Target, a DUF397 domain-containing protein from an unclassified Arthrobacter: MIPKTVSELQYQIAQTRISPASYSIGEFGDDRSCIVQAPDGDWETFNGERGKKLDLRRWDDEGDACVFFVGTLWAQTMQLLHKDNL

Starting nanobody, numbered sequentially along the chain like the target: QVQLVESGGGLVQPGGSLRLSCAASGFTVNNNNMGWFRQDPGKEREFVAALLAILGPTAYADSVKGRFTISRDNAKNTLYLQMNNPKPEDTAVYYCARIALDIGRDTDDLADYWGQGTQVTVSS

Backbone model:
Amino acid sequence: MIPKTVSELQYQIAQTRISPASYSIGEFGDDRSCIVQAPDGDWETFNGERGKKLDLRRWDDEGDACVFFVGTLWAQTMQLLHKDNL
Amino acid sequence: QVQLVESGGGLVQPGGSLRLSCAASGFTVNNNNMGWFRQDPGKEREFVAALLAILGPTAYADSVKGRFTISRDNAKNTLYLQMNNPKPEDTAVYYCARIALDIGRDTDDLADYWGQGTQVTVSS
């Protein structure tokens, strides 16, 4: 089941070999896909770059944020696979 | 200790079918990005098919799309590649791999573990 909470997301992703350098959950991280909760309770997804949030999206629903976040990880993987790297 | 063991390779006629298996130990196939790659002698390995972690989609190289199907059996911790309607250009050594891609990283390897490979030969 695709995780609908950050707690379940963290549990599932910790059991994968997806590189920890590819994501940040619960806090900002440079050069990776991020999902964090804003002070007002909304959820944010973005790519960190030099202290800035690129492609920032806000979500009032935690589950929608989680699904989008996992989708960014899938998309990154598929893009690299289709380049036929070693 | 991680181990990937491919089986099921061999000679197949065009228009036939063949199923490759990859038995995994030391980790759970279901929790990981898994893939099949292939290599001709003297060439780089090329992507064939992948199954992505966290209930992710399947992905296929354009050259095999519609003919090959990747799947897994979680009870057996085994990855499969069903090869339908194979062509002579599908002749290669096929490798099962655990994919360990890193965003924005320069890496020579898409995977942190590879099987030993199984030869598939499609008669012309």

All structures and changes in binding described here are computed predictions, and none has been confirmed by measurement.

## Positions 54 and 98

Does I54V+R98S improve the nanobody's predicted affinity for the target?

No, predicted affinity drops, and no reliable pose emerges. In the starting design, I54 in CDR2 touches the target's P3, I13, T16 and V70, while R98 in CDR3 lies against the target's R17. Both swaps shorten a contacting side chain, but neither can be blamed individually.

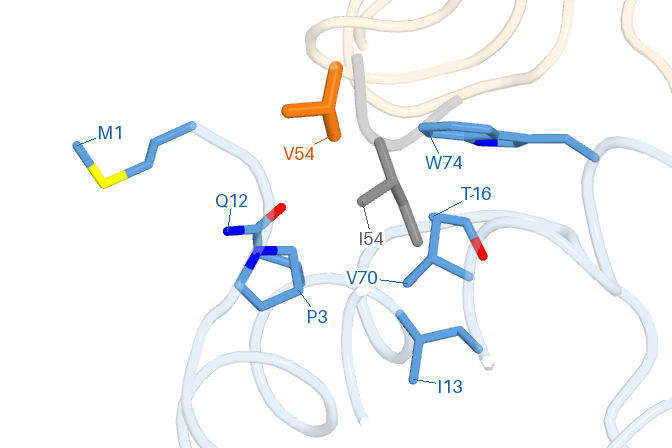
I54V laid onto the earlier pose near target P3, I13, T16 and V70, with the old side chain gray, the new one orange and target residues blue. Dashes in these pictures mark polar contacts in a single prediction; a bond that most other predictions lack is treated as absent in the text.

## Positions 53 and 103

Would A53G+I103Y disrupt binding?

Yes, binding is predicted to weaken, and the candidate cannot be placed with confidence. The backbone of A53 in CDR2 originally hydrogen-bonds to target W74, and I103 in CDR3 rests on target S22 and Q76. Glycine may loosen its loop, or tyrosine may be too bulky; this pairing cannot separate the two.

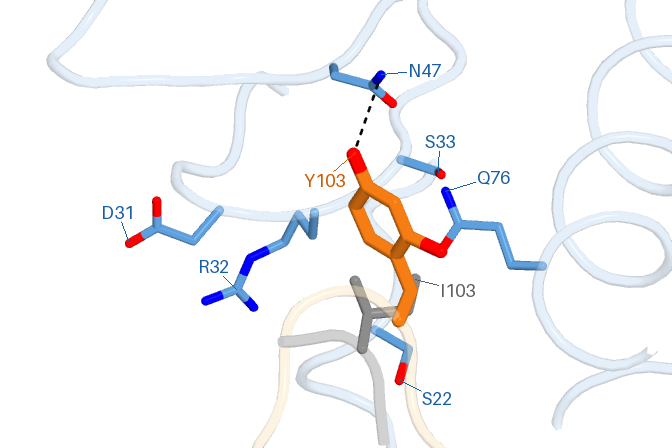
I103Y with target S22, R32 and Q76.

## Position 52

What does L52F do to affinity?

It lowers predicted affinity and leaves the pose uncertain. L52 in CDR2 fits against W74, T77 and M78 on a target helix. Phenylalanine is also hydrophobic, so its larger, rigid ring is the likelier problem.

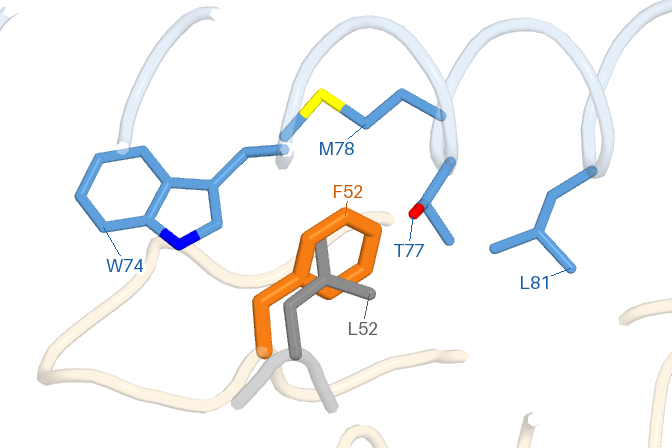
L52F with target W74, T77, M78 and L81.

## Position 98

Can R98L improve affinity?

Yes, predicted affinity improves. Leucine keeps the contact with target R17 without bringing a second positive charge close to it, which plausibly helps in this setting. Elsewhere, binder N32 gains contact with target T16, while binder I54 and I99 lose target T16 and L81, respectively. R98L is carried forward.

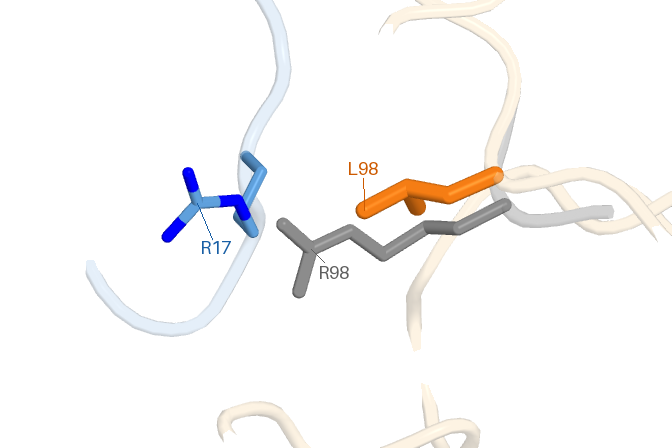
R98L beside target R17.

## Position 55

Would L55W disrupt binding of the best design so far?

No, it enhances modelled binding. Like the leucine it replaces in CDR2, tryptophan lies against the target's M1 and I2, and it adds a hydrogen bond to that methionine's backbone. Binder A53 also reaches target I18. A broad ring that can donate a hydrogen bond seems to suit this hydrophobic end of the target. L55W joins R98L in the best design so far.

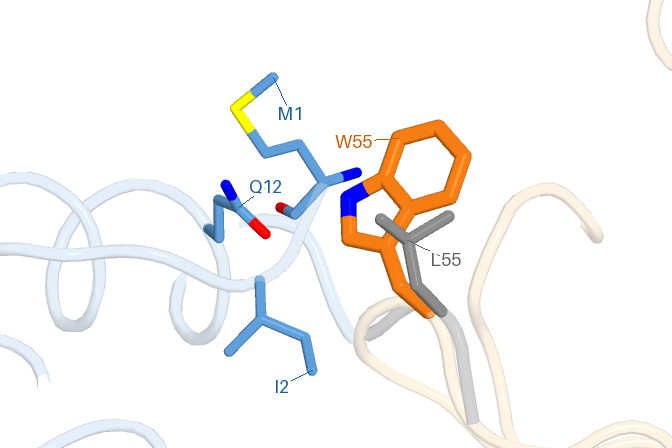
L55W with target M1, I2 and Q12.

## Position 104

What happens to affinity with G104K?

Predicted affinity falls. G104 in CDR3 only grazes target L80, and lysine finds no lasting partner. Binder N31 gains contact with target Q15, but binder A53 loses target I18. The swap may cost the loop a shape that glycine permits, with little in return.

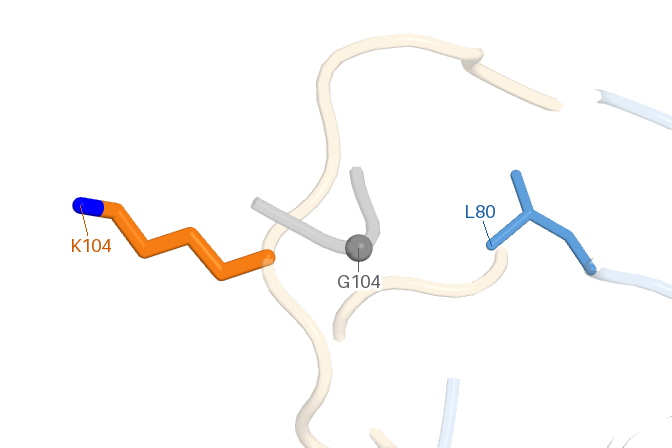
G104K near target L80.

## Position 31

Is affinity any better with N31D?

No, predicted affinity drops sharply, and no dependable pose is found. In the best design so far, N31 in CDR1 merely brushes target Q12 and T16. Aspartate is similar in size but negatively charged, and its side chain cannot donate a hydrogen bond. That may matter, though such light contacts do not explain so large a loss.

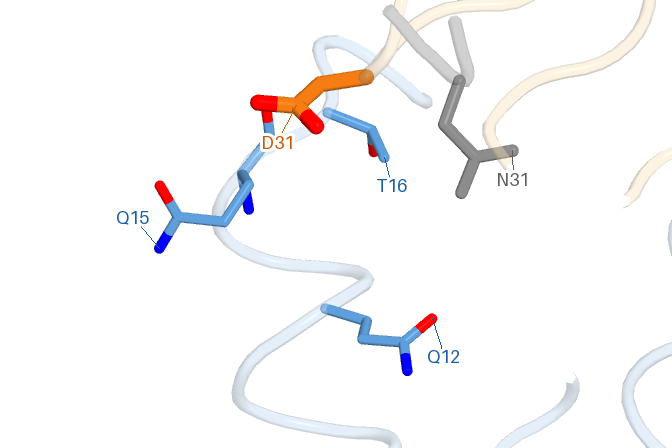
N31D laid onto the earlier pose near target Q12, Q15 and T16.

## Position 57

Would P57L disrupt binding?

No, predicted binding looks undisturbed. P57 in CDR2 touches target W74 and M78, whereas leucine keeps only W74, and the pose shifts. Binder N31, N32 and N33 gain contact with target Q15, R17 and W74, respectively, while binder F27, N32 and L52 lose target R17, T16 and T77. Gains and losses appear to cancel, and the swap is not kept.

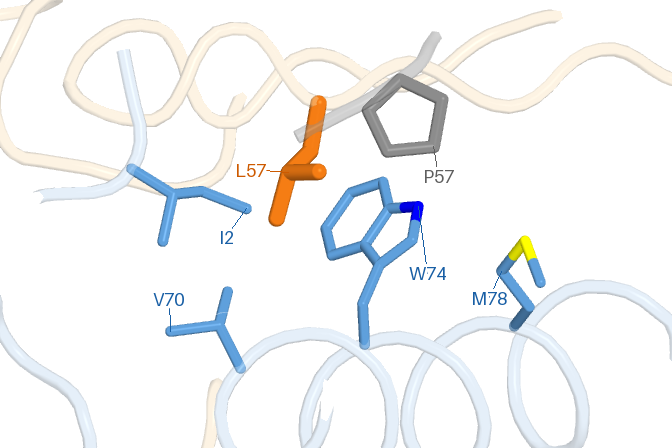
P57L with target I2, V70, W74 and M78.

## Position 54

What does I54R do to affinity?

It lowers predicted affinity greatly. I54 now nestles among the target's hydrophobic P3, I13, I18 and V70. Arginine gives up all of them and touches target Q12 instead, as the pose shifts and neighboring binder A53 loses target I18. A charged side chain appears ill suited to this nonpolar patch.

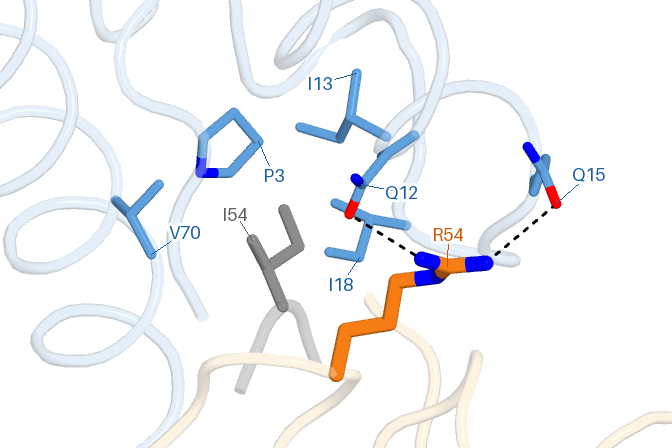
I54R with target P3, Q12, I13, I18 and V70.

## Position 56

Does G56N improve affinity?

No, predicted affinity drops steeply. G56 in CDR2 skims target W74, and asparagine makes no steady contact. Binder W55 gains target W74, but binder A53, I54 and P57 lose target I18, I13 and M78, respectively. These losses on both sides suggest that the loop's shape depends on glycine here.

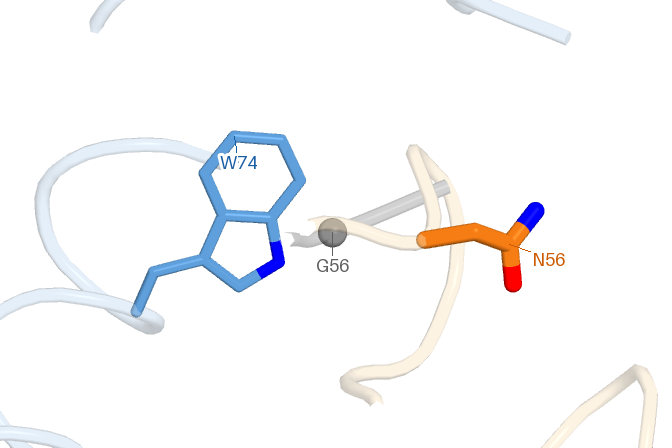
G56N beside target W74.

## Positions 54 and 57

Would I54R+P57L disrupt binding?

Yes, binding is predicted to suffer badly, and there is no trustworthy pose. The swaps replace the isoleucine in the target's hydrophobic patch and the proline against target W74 and M78. Since I54R alone is very costly in the predictions and P57L alone is neutral, arginine is the probable cause.

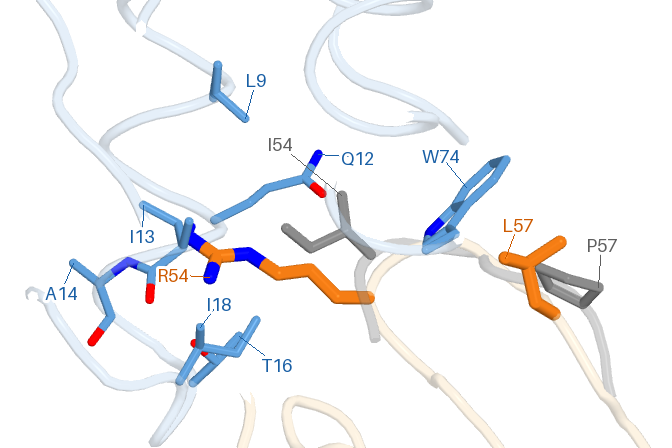
I54R+P57L laid onto the earlier pose near target I13, I18 and W74.

## Positions 57 and 98

What does P57L+L98R do to affinity?

It raises predicted affinity. L57 keeps target W74 but not M78, and the restored R98 lies against target R17 despite their like charges. The pose shifts: binder N31, N33 and I54 gain target Q15, W74 and Q12, respectively, while binder N32 loses its hydrogen bond to the backbone of target R17.

P57L is neutral with leucine at 98, so arginine appears to help in this setting, reversing the earlier preference. The contacts do not show why. Both swaps are kept, so the best design so far differs from the start by L55W+P57L.

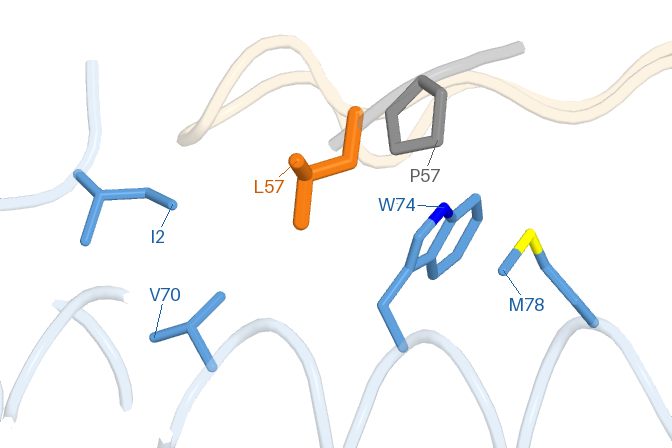
P57L with target I2, V70, W74 and M78.

## Position 108

Can D108A improve affinity?

No, predicted affinity is steady. Neither aspartate nor alanine at this CDR3 position holds a contact with the target, which probably explains the indifference. Binder N32 gains target R17 and binder I54 loses target T16. The swap is not kept.

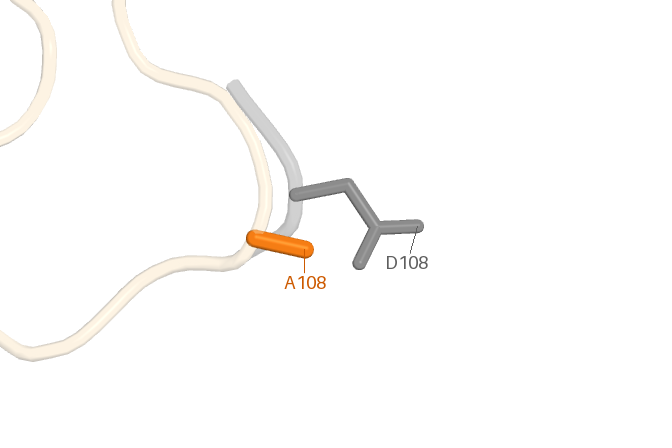
D108A, with no target residue close enough to draw.

## Position 58

Would T58V disrupt binding?

No, modelled binding is about the same. T58 in CDR2 hydrogen-bonds to target W74 through its backbone, and the similarly shaped valine preserves that bond. Threonine's hydroxyl therefore seems dispensable, but the swap offers no clear gain and is left out.

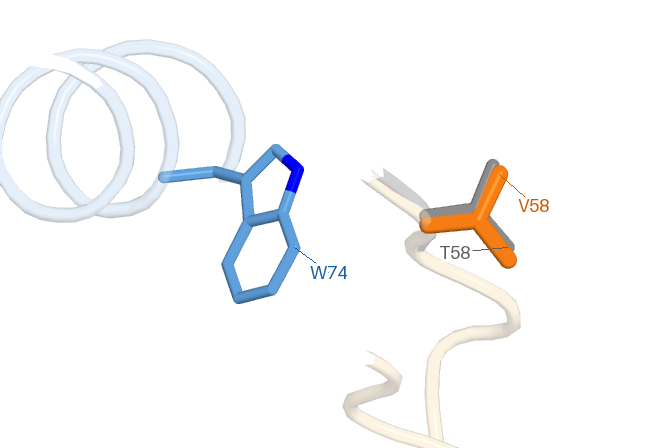
T58V beside target W74.

## Position 57 again

What happens to affinity with L57V?

Predicted affinity falls a long way. Valine still touches target W74, and binder A50 and A59 come into contact with it too. However, binder T58 loses its backbone hydrogen bond to that tryptophan, binder N33 loses contact with it, and binder D102 leaves target S19. Valine branches next to the backbone, unlike leucine or proline, and may disturb how the loop meets the ring.

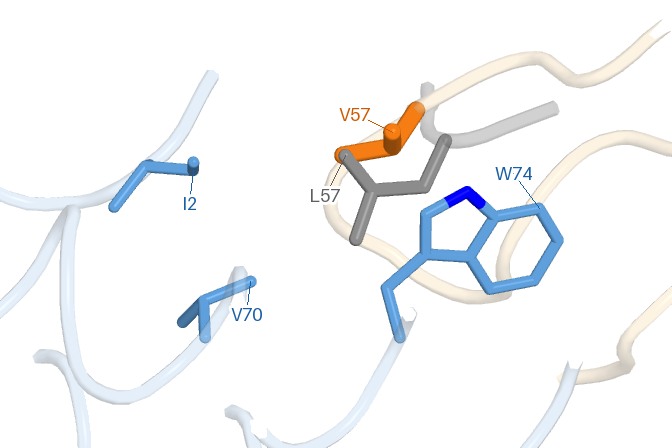
L57V with target I2, V70 and W74.

## Position 98 again

Is affinity any better with R98G?

No, predicted affinity drops sharply. Glycine removes the like charge but scarcely reaches target R17. New contacts from binder N32, F37 and A50 to target R17, L81 and W74 do not compensate. Arginine and leucine both cover the target's arginine, so a substantial side chain seems to matter here, though glycine may also loosen CDR3.

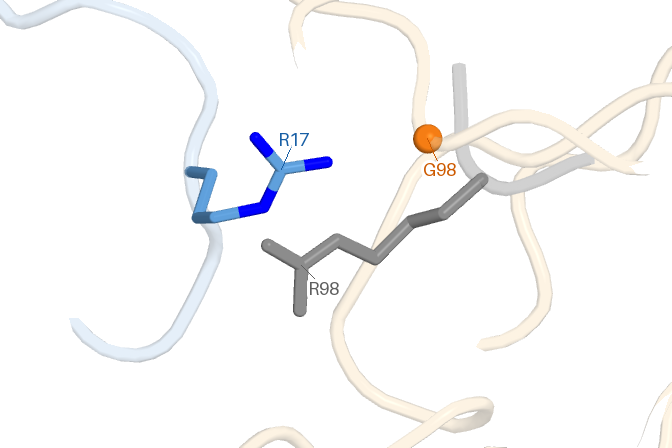
R98G beside target R17.

## What this target favors

The best design overall carries L55W+P57L. It is predicted to bind far better than the start, with a confidently modelled interface.

Final sequence: QVQLVESGGGLVQPGGSLRLSCAASGFTVNNNNMGWFRQDPGKEREFVAALLAIWGLTAYADSVKGRFTISRDNAKNTLYLQMNNPKPEDTAVYYCARIALDIGRDTDDLADYWGQGTQVTVSS

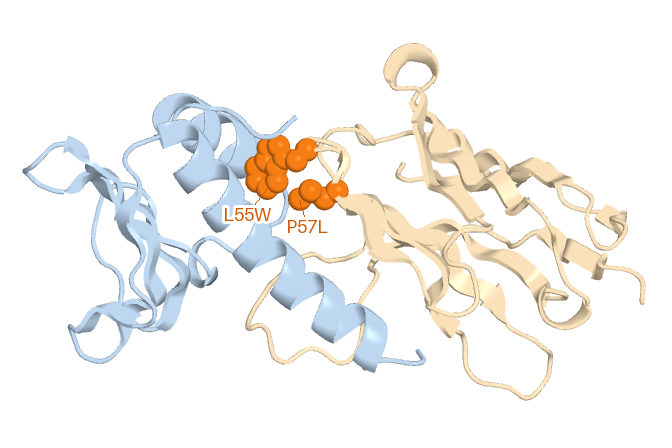
The final complex, with the target pale blue, the binder pale orange and side chains that differ from the start as orange spheres.

The predictions favor a largely hydrophobic CDR2. Position 55 does well with tryptophan, which in the final pose lies among target I2, P3, L9, I13, I18 and V70 and hydrogen-bonds to target Q12. Isoleucine is favored at 54, now against target Q12 and T16, and glycine at 56. Target W74 is the other focus, met by binder N33, L52, L57 and the backbone of T58.

In CDR3, the predictions favor a sizable side chain at 98 against target R17: leucine in the starting context, arginine alongside W55 and L57. Binder L101 and I103 cover the target helix around T77 and Q76, while binder F47 and L110 meet target L81. Positions 58 and 108 tolerate the swaps tried.

The predictions argue against charge at 31, 54 or 104, phenylalanine at 52, asparagine at 56, valine at 57 and glycine at 98.